Client: The target is the essential protein Yae1 N-terminal domain-containing protein from Limosilactobacillus ingluviei.

Target sequence: MNRRRDNPNPLAVSLVKEIDGYNQDKKRRRALMNLETRLYDERKLGLEQGVKIGIDQGLTQGRQEGLTQGRQEGREEGLAQGRNEGRVEAIQAALTFFKSQGQAPTEVVANLSQMFHLSQQTAQNYYDQLAVKQG

Starting nanobody, numbered sequentially: QVQLQESGGGLVQAGGSLRLSCAASGSISGFQILGWYRQAPGKLRELVAAIPSGGNPYYADSVKGRFTISRDNAKNTVYLQMNSLKAEDTAVYYCNAFSYRGGRASSYWGQGTQVTVSS

A model of the two together, with the target as the first chain:
Amino acid sequence: MNRRRDNPNPLAVSLVKEIDGYNQDKKRRRALMNLETRLYDERKLGLEQGVKIGIDQGLTQGRQEGLTQGRQEGREEGLAQGRNEGRVEAIQAALTFFKSQGQAPTEVVANLSQMFHLSQQTAQNYYDQLAVKQG
Amino acid sequence: QVQLQESGGGLVQAGGSLRLSCAASGSISGFQILGWYRQAPGKLRELVAAIPSGGNPYYADSVKGRFTISRDNAKNTVYLQMNSLKAEDTAVYYCNAFSYRGGRASSYWGQGTQVTVSS
Repeated sequence: MNRRRDNPNPLAVSLVKEIDGYNQDKKRRRALMNLETRLYDERKLGLEQGVKIGIDQGLTQGRQEGLTQGRQEGREEGLAQGRNEGRVEAIQAALTFFKSQGQAPTEVVANLSQMFHLSQQTAQNYYDQLAVKQG
Repeated sequence: QVQLQESGGGLVQAGGSLRLSCAASGSISGFQILGWYRQAPGKLRELVAAIPSGGNPYYADSVKGRFTISRDNAKNTVYLQMNSLKAEDTAVYYCNAFSYRGGRASSYWGQGTQVTVSS
């Protein structure tokens, strides 16, 4: 006996098909909603990570660039100012040195002019300024 | 405190040459003027040459064109090259280190080295 008894009530077959169609649509709706939720969560997570990485990289790069440029600019300014202050100190020391040797003011000014490549007037100005400071 | 030690003196014939050296026990880069003085018997000590930390050397008129002062900061040494020596150059030669900072002068002397120029 290989033949099914198979003429169930047509209404019952139609109801089974409708219930199965409804159940498959429900499964599809749940799967689609789960996928949409996962895609939303993945996009939100990717956006949040991208914003964080961009902020962290921007702050790190901006801090490094600002620190590097500030160090370079500060070094260059400090070296130039240090050279000028050192030269002024050397001129003042030479003034004091030659005065302590008992040299006349005209001799001191001439020696400064020659020693430091100064005009006579510039050397005289240094001499006059030191005389005021030393009293 | 820095200590200065002269060397290179001796007996030399007129027209000859000597090079004096002044070795410092510490850095000379902090001194603003390095110098050589000399004192002959019965005479006052006189400045012969001086070199600033930046600029041209000073020379007494009696030695211009014959003597050359120089410095080597890496070796903490000051030199005096003496050429065309004359009998009147006979003296004890002293190295000096000078600074003036904050209204205070500091001066350090070596013990001296004898230079004798024979005719």

Consultant: The structures and binding changes here are all computed, from a model's assessment of each variant's interface, and none is measured.

Client: What does A105S do in the nanobody's CDR3?

Consultant: Predicted affinity increases, and this candidate becomes the incumbent. Neither alanine nor serine makes a steady contact with the target, so the contacts don't explain the gain.

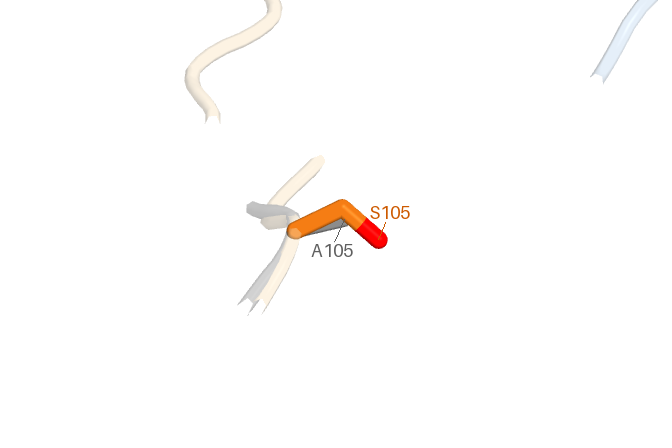
A105S, with no target residue near enough to draw; close-ups show the old side chain in gray, the new one in orange and target residues in blue. In every panel, a dashed line is a polar contact in that particular model; a bond that most other predictions lack is treated as absent in the text.

Client: What about I33W, in CDR1?

Consultant: It is expected to be a much weaker binder. I33 rests against the target's helical A94 and F97, whereas with tryptophan the model cannot settle on a binding arrangement. The large indole probably overfills a space that suits isoleucine.

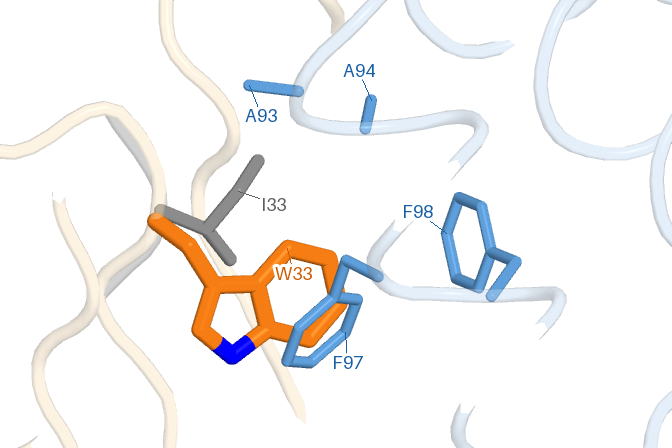
I33W overlaid on the earlier pose, with target A93, A94, F97 and F98.

Client: And F98Y, in the binder's CDR3?

Consultant: Predicted affinity increases, so Y98 joins S105 in the incumbent. Like the phenylalanine, the tyrosine lies against target T96 and F97. Elsewhere, binder L47 now reaches target Q101, and binder Y100 reaches target Q92. No hydrogen bond appears for the added hydroxyl, so the benefit may come from a subtly better seating of the nanobody.

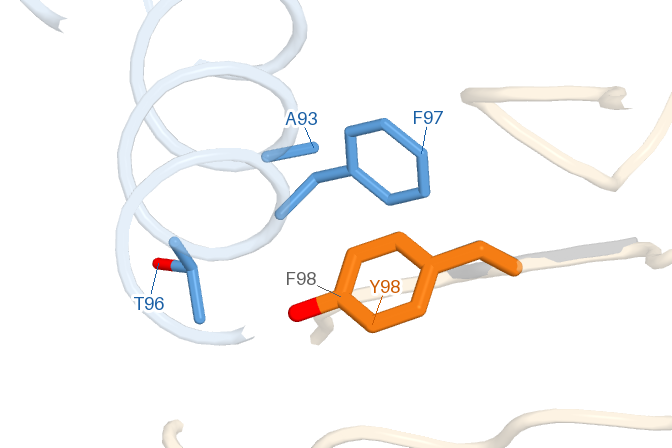
F98Y beside target A93, T96 and F97.

Client: How does Y58A fare, in CDR2?

Consultant: Predicted affinity decreases sharply. Y58 covers the target's F98 and N111, and the alanine variant has no reliable modelled placement. A methyl group presumably cannot replace the broad surface that the ring offers those residues.

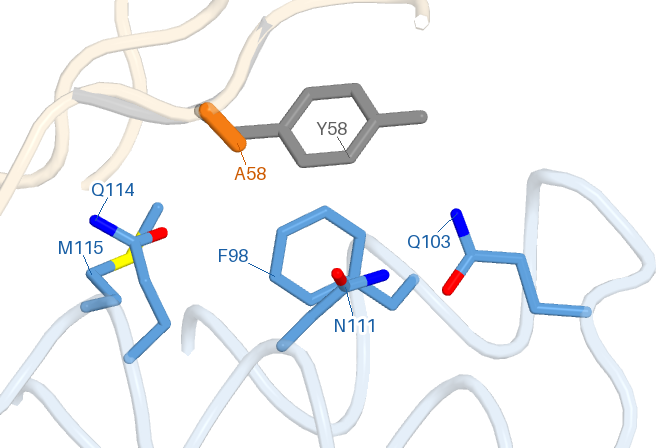
Y58A overlaid on the earlier pose, with target F98, Q103, N111, Q114 and M115.

Client: What happens with Q32N, in CDR1?

Consultant: Predicted affinity is essentially unchanged, and the incumbent keeps Q32. The shorter amide still touches target A93, which suggests that either length serves. Binder Y37 loses touch with target F97, and binder P52 with target F116, at no evident cost.

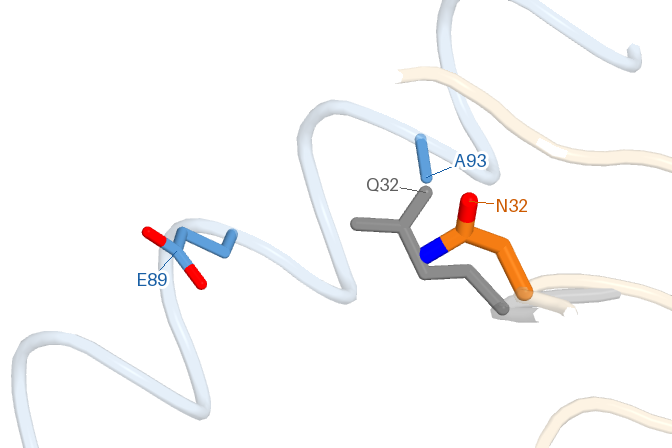
Q32N near target E89 and A93.

Client: And G30S, in the same loop?

Consultant: It is expected to bind about as well as the incumbent, and is not carried forward. Neither residue engages the target consistently, so a small polar side chain seems to have little to add or disturb here.

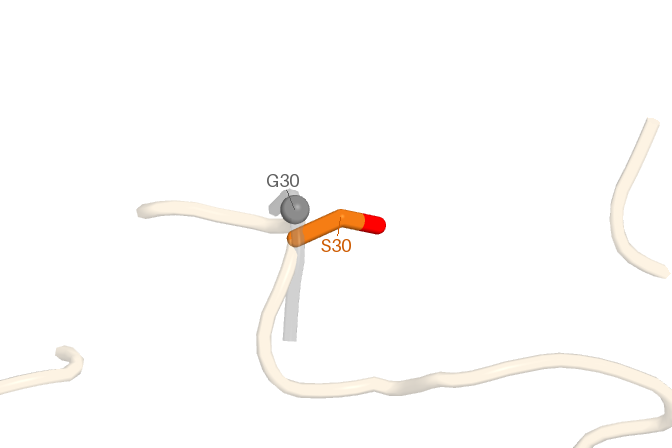
G30S, with no target residue close enough to show.

Client: What does Y100D do in CDR3?

Consultant: This candidate is expected to be a far weaker binder. Y100 spans Q92, A93 and T96 along a target helix, while aspartate keeps only T96. Binder Y58 picks up target M115, but the framework's Y37 and L47 lose their packing against target F97 and Q101, respectively. A short, charged group is probably a poor substitute for a ring lying along the helix.

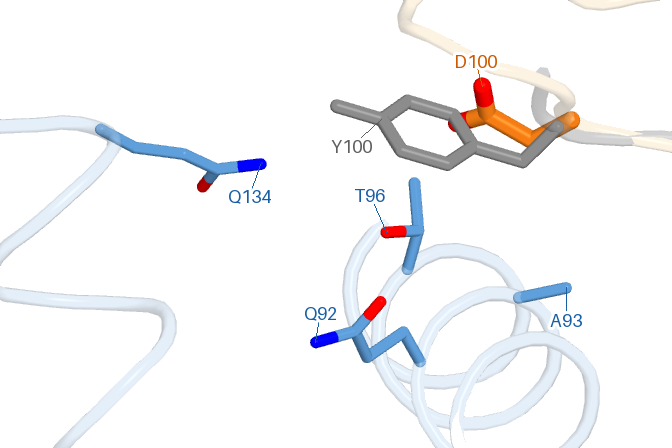
Y100D with target Q92, A93, T96 and Q134.

Client: How about Y58W?

Consultant: Predicted affinity holds about level, so Y58 stays. Tryptophan preserves the packing against target F98 and N111 and adds a hydrogen bond to N111. A larger aromatic evidently fits, although the extra bond brings no clear advantage.

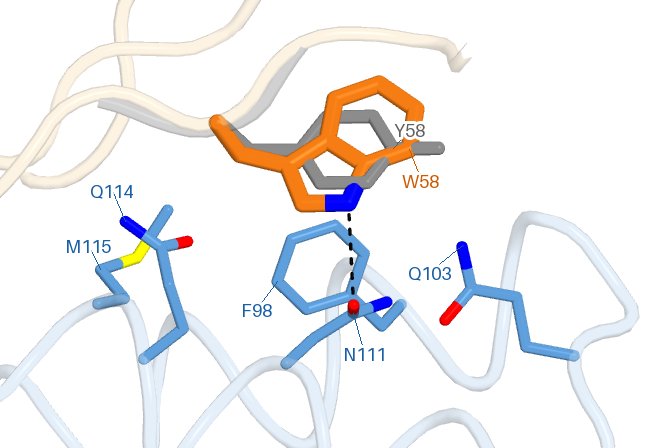
Y58W, with the old binder overlaid on the new pose, among target F98, Q103, N111, Q114 and M115.

Client: And Y58T?

Consultant: There is a large decrease in predicted affinity. Threonine gives up target F98 and N111 and touches M115 instead. Binder I33 also meets M115, while binder L47 parts from target Q101. Like alanine, threonine appears too small to cover the patch that tyrosine and tryptophan reach.

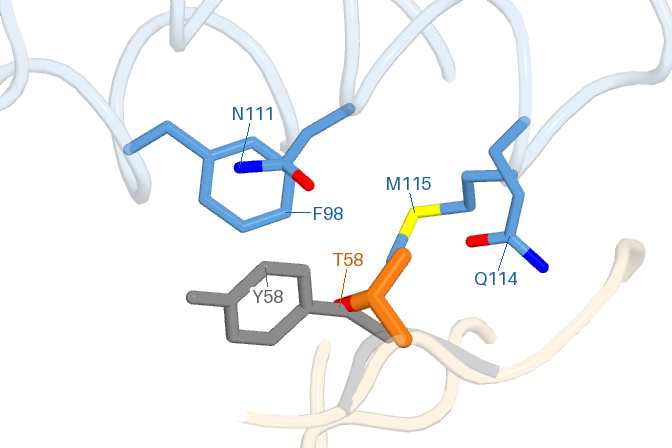
Y58T, with the old binder overlaid on the new pose, near target F98, N111, Q114 and M115.

Client: What is the effect of Y98I, in CDR3?

Consultant: A much weaker binder is expected. The tyrosine's packing against target T96 and F97 gives way to a complex the model cannot place with confidence. Isoleucine is hydrophobic, but its branched shape probably cannot reproduce a flat ring's fit.

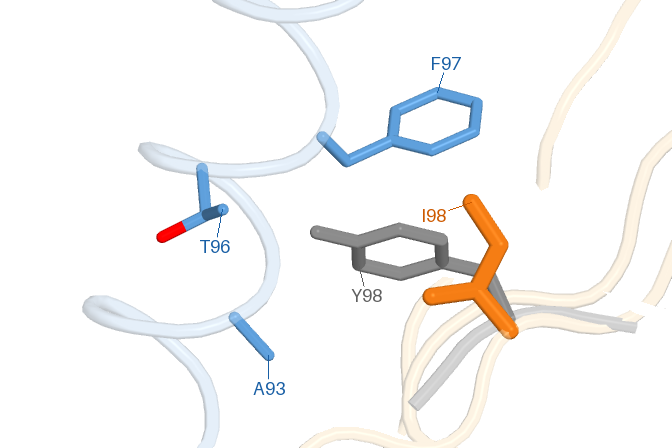
Y98I overlaid on the earlier pose, with target A93, T96 and F97.

Client: What about Y98H?

Consultant: Predicted affinity decreases steeply. Histidine still lies against target F97, but a hydrogen bond to T96 replaces the packing there. Other contacts shift too: binder I33 gains target A93, binder Y100 gains target L130, and binder L47 trades target Q101 for target F98. The site seems to prefer the larger, less polar ring of phenylalanine or tyrosine.

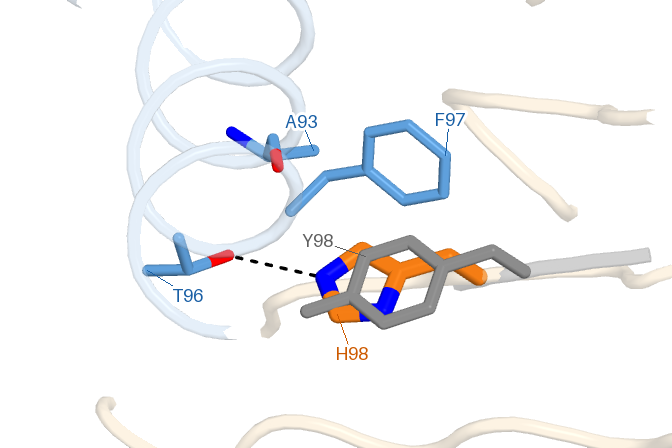
Y98H beside target A93, T96 and F97.

Client: How does P52Y do, in CDR2?

Consultant: It is expected to be a far weaker binder. P52 nestles against target M115 and F116, and with tyrosine no dependable pose emerges. The bulky ring may crowd that spot, or the loop may need proline's backbone constraint.

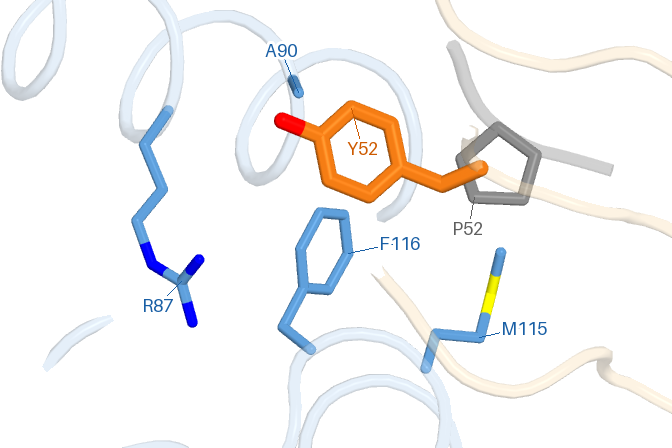
P52Y with target R87, A90, M115 and F116.

Client: And P52V?

Consultant: Predicted affinity decreases by a wide margin. Valine keeps the contacts with target M115 and F116, but binder N56 loses its hydrogen bond to the backbone of target Q114. Binder A50 also comes away from target F97, and binder L47 from target Q101. Since valine is close to proline in size, this suggests that proline helps shape the loop and position its neighbors.

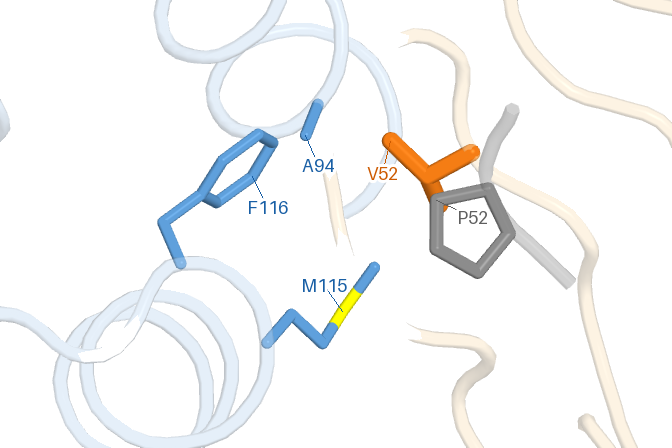
P52V beside target A94, M115 and F116.

Client: What does P52I give?

Consultant: Again, a much weaker binder is predicted. Where proline meets target M115 and F116, isoleucine leaves the docking uncertain. Extra hydrophobic surface apparently cannot make up for losing proline's compact, rigid ring.

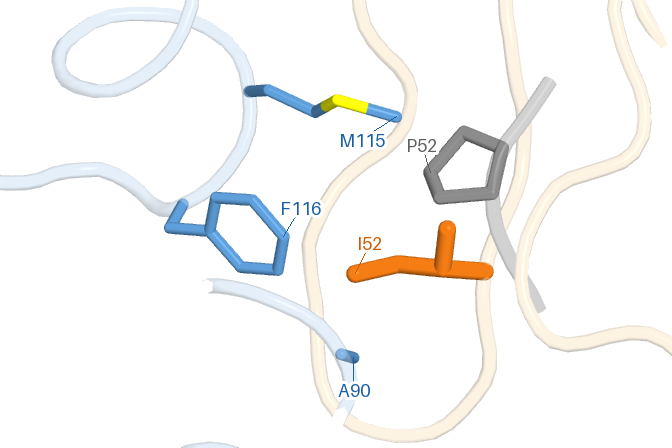
P52I near target A90, M115 and F116.

Client: What happens with I33F, in CDR1?

Consultant: Predicted affinity decreases greatly. The model finds no convincing arrangement to replace isoleucine's fit against target A94 and F97. Together with the tryptophan result, this suggests a space shaped for an aliphatic side chain, with too little room for an aromatic ring.

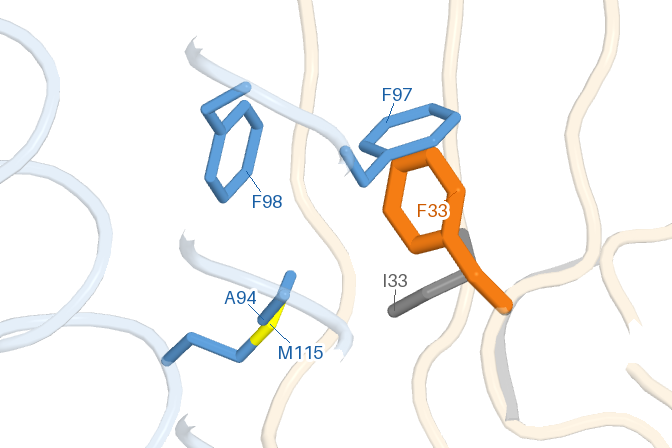
I33F overlaid on the earlier pose, with target A94, F97, F98 and M115.

Client: How does Y58L compare?

Consultant: This candidate is expected to be a considerably weaker binder. Leucine retains target F98 and N111 and even reaches Q114 and M115. However, binder Y37 loses its hydrogen bond to target Q101, and binder L47 loses target F97 and Q101. An aromatic at 58 may seat the nanobody so that these framework residues can engage, which extra local contacts do not guarantee.

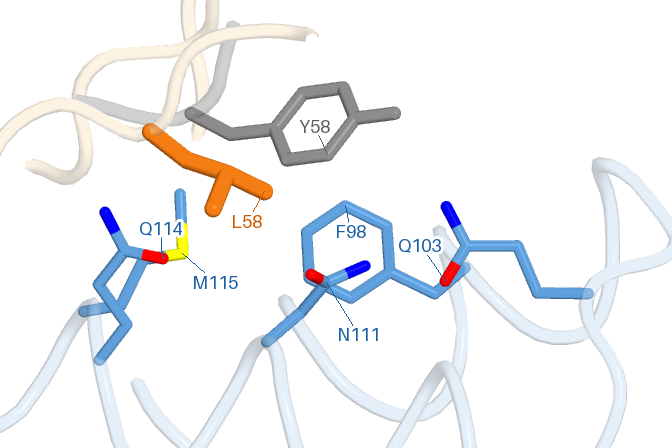
Y58L among target F98, Q103, N111, Q114 and M115.

Client: And P52W?

Consultant: The decrease in predicted affinity is large. Proline's packing against target M115 and F116 gives way to an unresolved pose. Tryptophan's bulk may contribute, but substitutes of very different sizes all fare poorly here, which points to proline's own geometry.

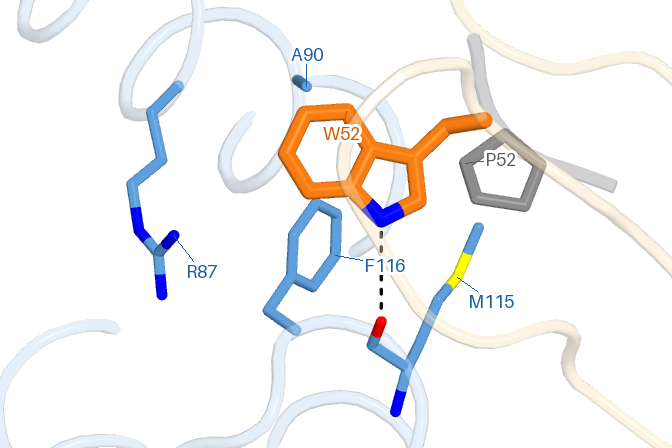
P52W with target R87, A90, M115 and F116.

Client: What about G54E, in CDR2?

Consultant: It is expected to be a stronger binder and becomes the incumbent. Glycine and glutamate both only graze target F116, and the new carboxylate has no modelled salt bridge. An effect on loop shape or overall charge is possible, but the contacts leave the gain unexplained.

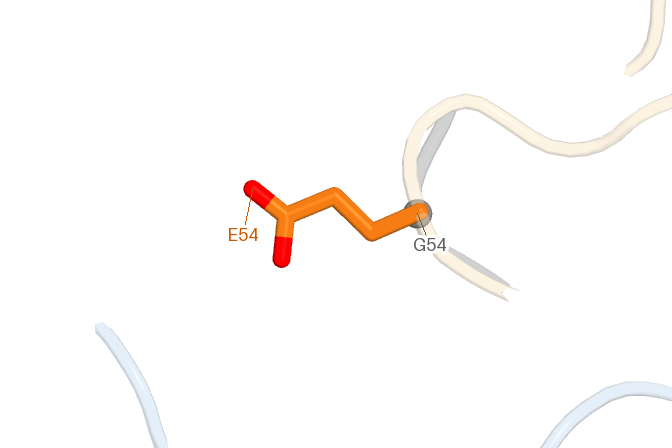
G54E, with no target residue within drawing range.

Client: Which design comes out best overall?

Consultant: The one carrying A105S+F98Y+G54E. It is expected to be a much stronger binder than the starting nanobody, and its interface is modelled with confidence. In that model, binder Y98 packs against target F97, though no longer T96, and binder R101 forms a salt bridge with target E89.

Final sequence: QVQLQESGGGLVQAGGSLRLSCAASGSISGFQILGWYRQAPGKLRELVAAIPSEGNPYYADSVKGRFTISRDNAKNTVYLQMNSLKAEDTAVYYCNAYSYRGGRSSSYWGQGTQVTVSS

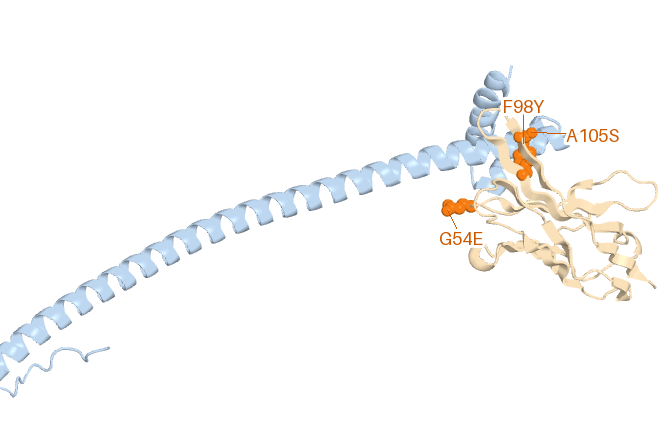
The whole final complex, with the target in pale blue, the binder in pale orange and the side chains that differ from the start as orange spheres.

Client: So what does this target want from a binder?

Consultant: The predictions favor a close, largely hydrophobic fit to its helices. Target F97 is the hub, met by binder I33, L47, A50 and Y98. Position 33 suits isoleucine, and position 98 a six-membered aromatic ring, with tyrosine ahead of phenylalanine. Binder Y100 supplies a broad surface along target Q92, A93 and T96.

In CDR2, the predictions favor proline at 52 against target M115 and F116, and tyrosine or tryptophan at 58 against target F98 and N111. Hydrogen bonds from binder N56 to the backbone of target Q114 and M115, and from binder Y37 to target Q101, complete the fit, although neither binder residue is tested by an edit. At the margins, serine at 105 and glutamate at 54 are favored for unclear reasons, while serine at 30 and asparagine at 32 are neutral.

The predictions argue against aromatics at 33, replacing proline at 52, non-aromatic residues at 58, isoleucine or histidine at 98, and aspartate at 100. They also argue against judging an edit by a new contact or hydrogen bond alone, since the rest of the interface has to stay seated.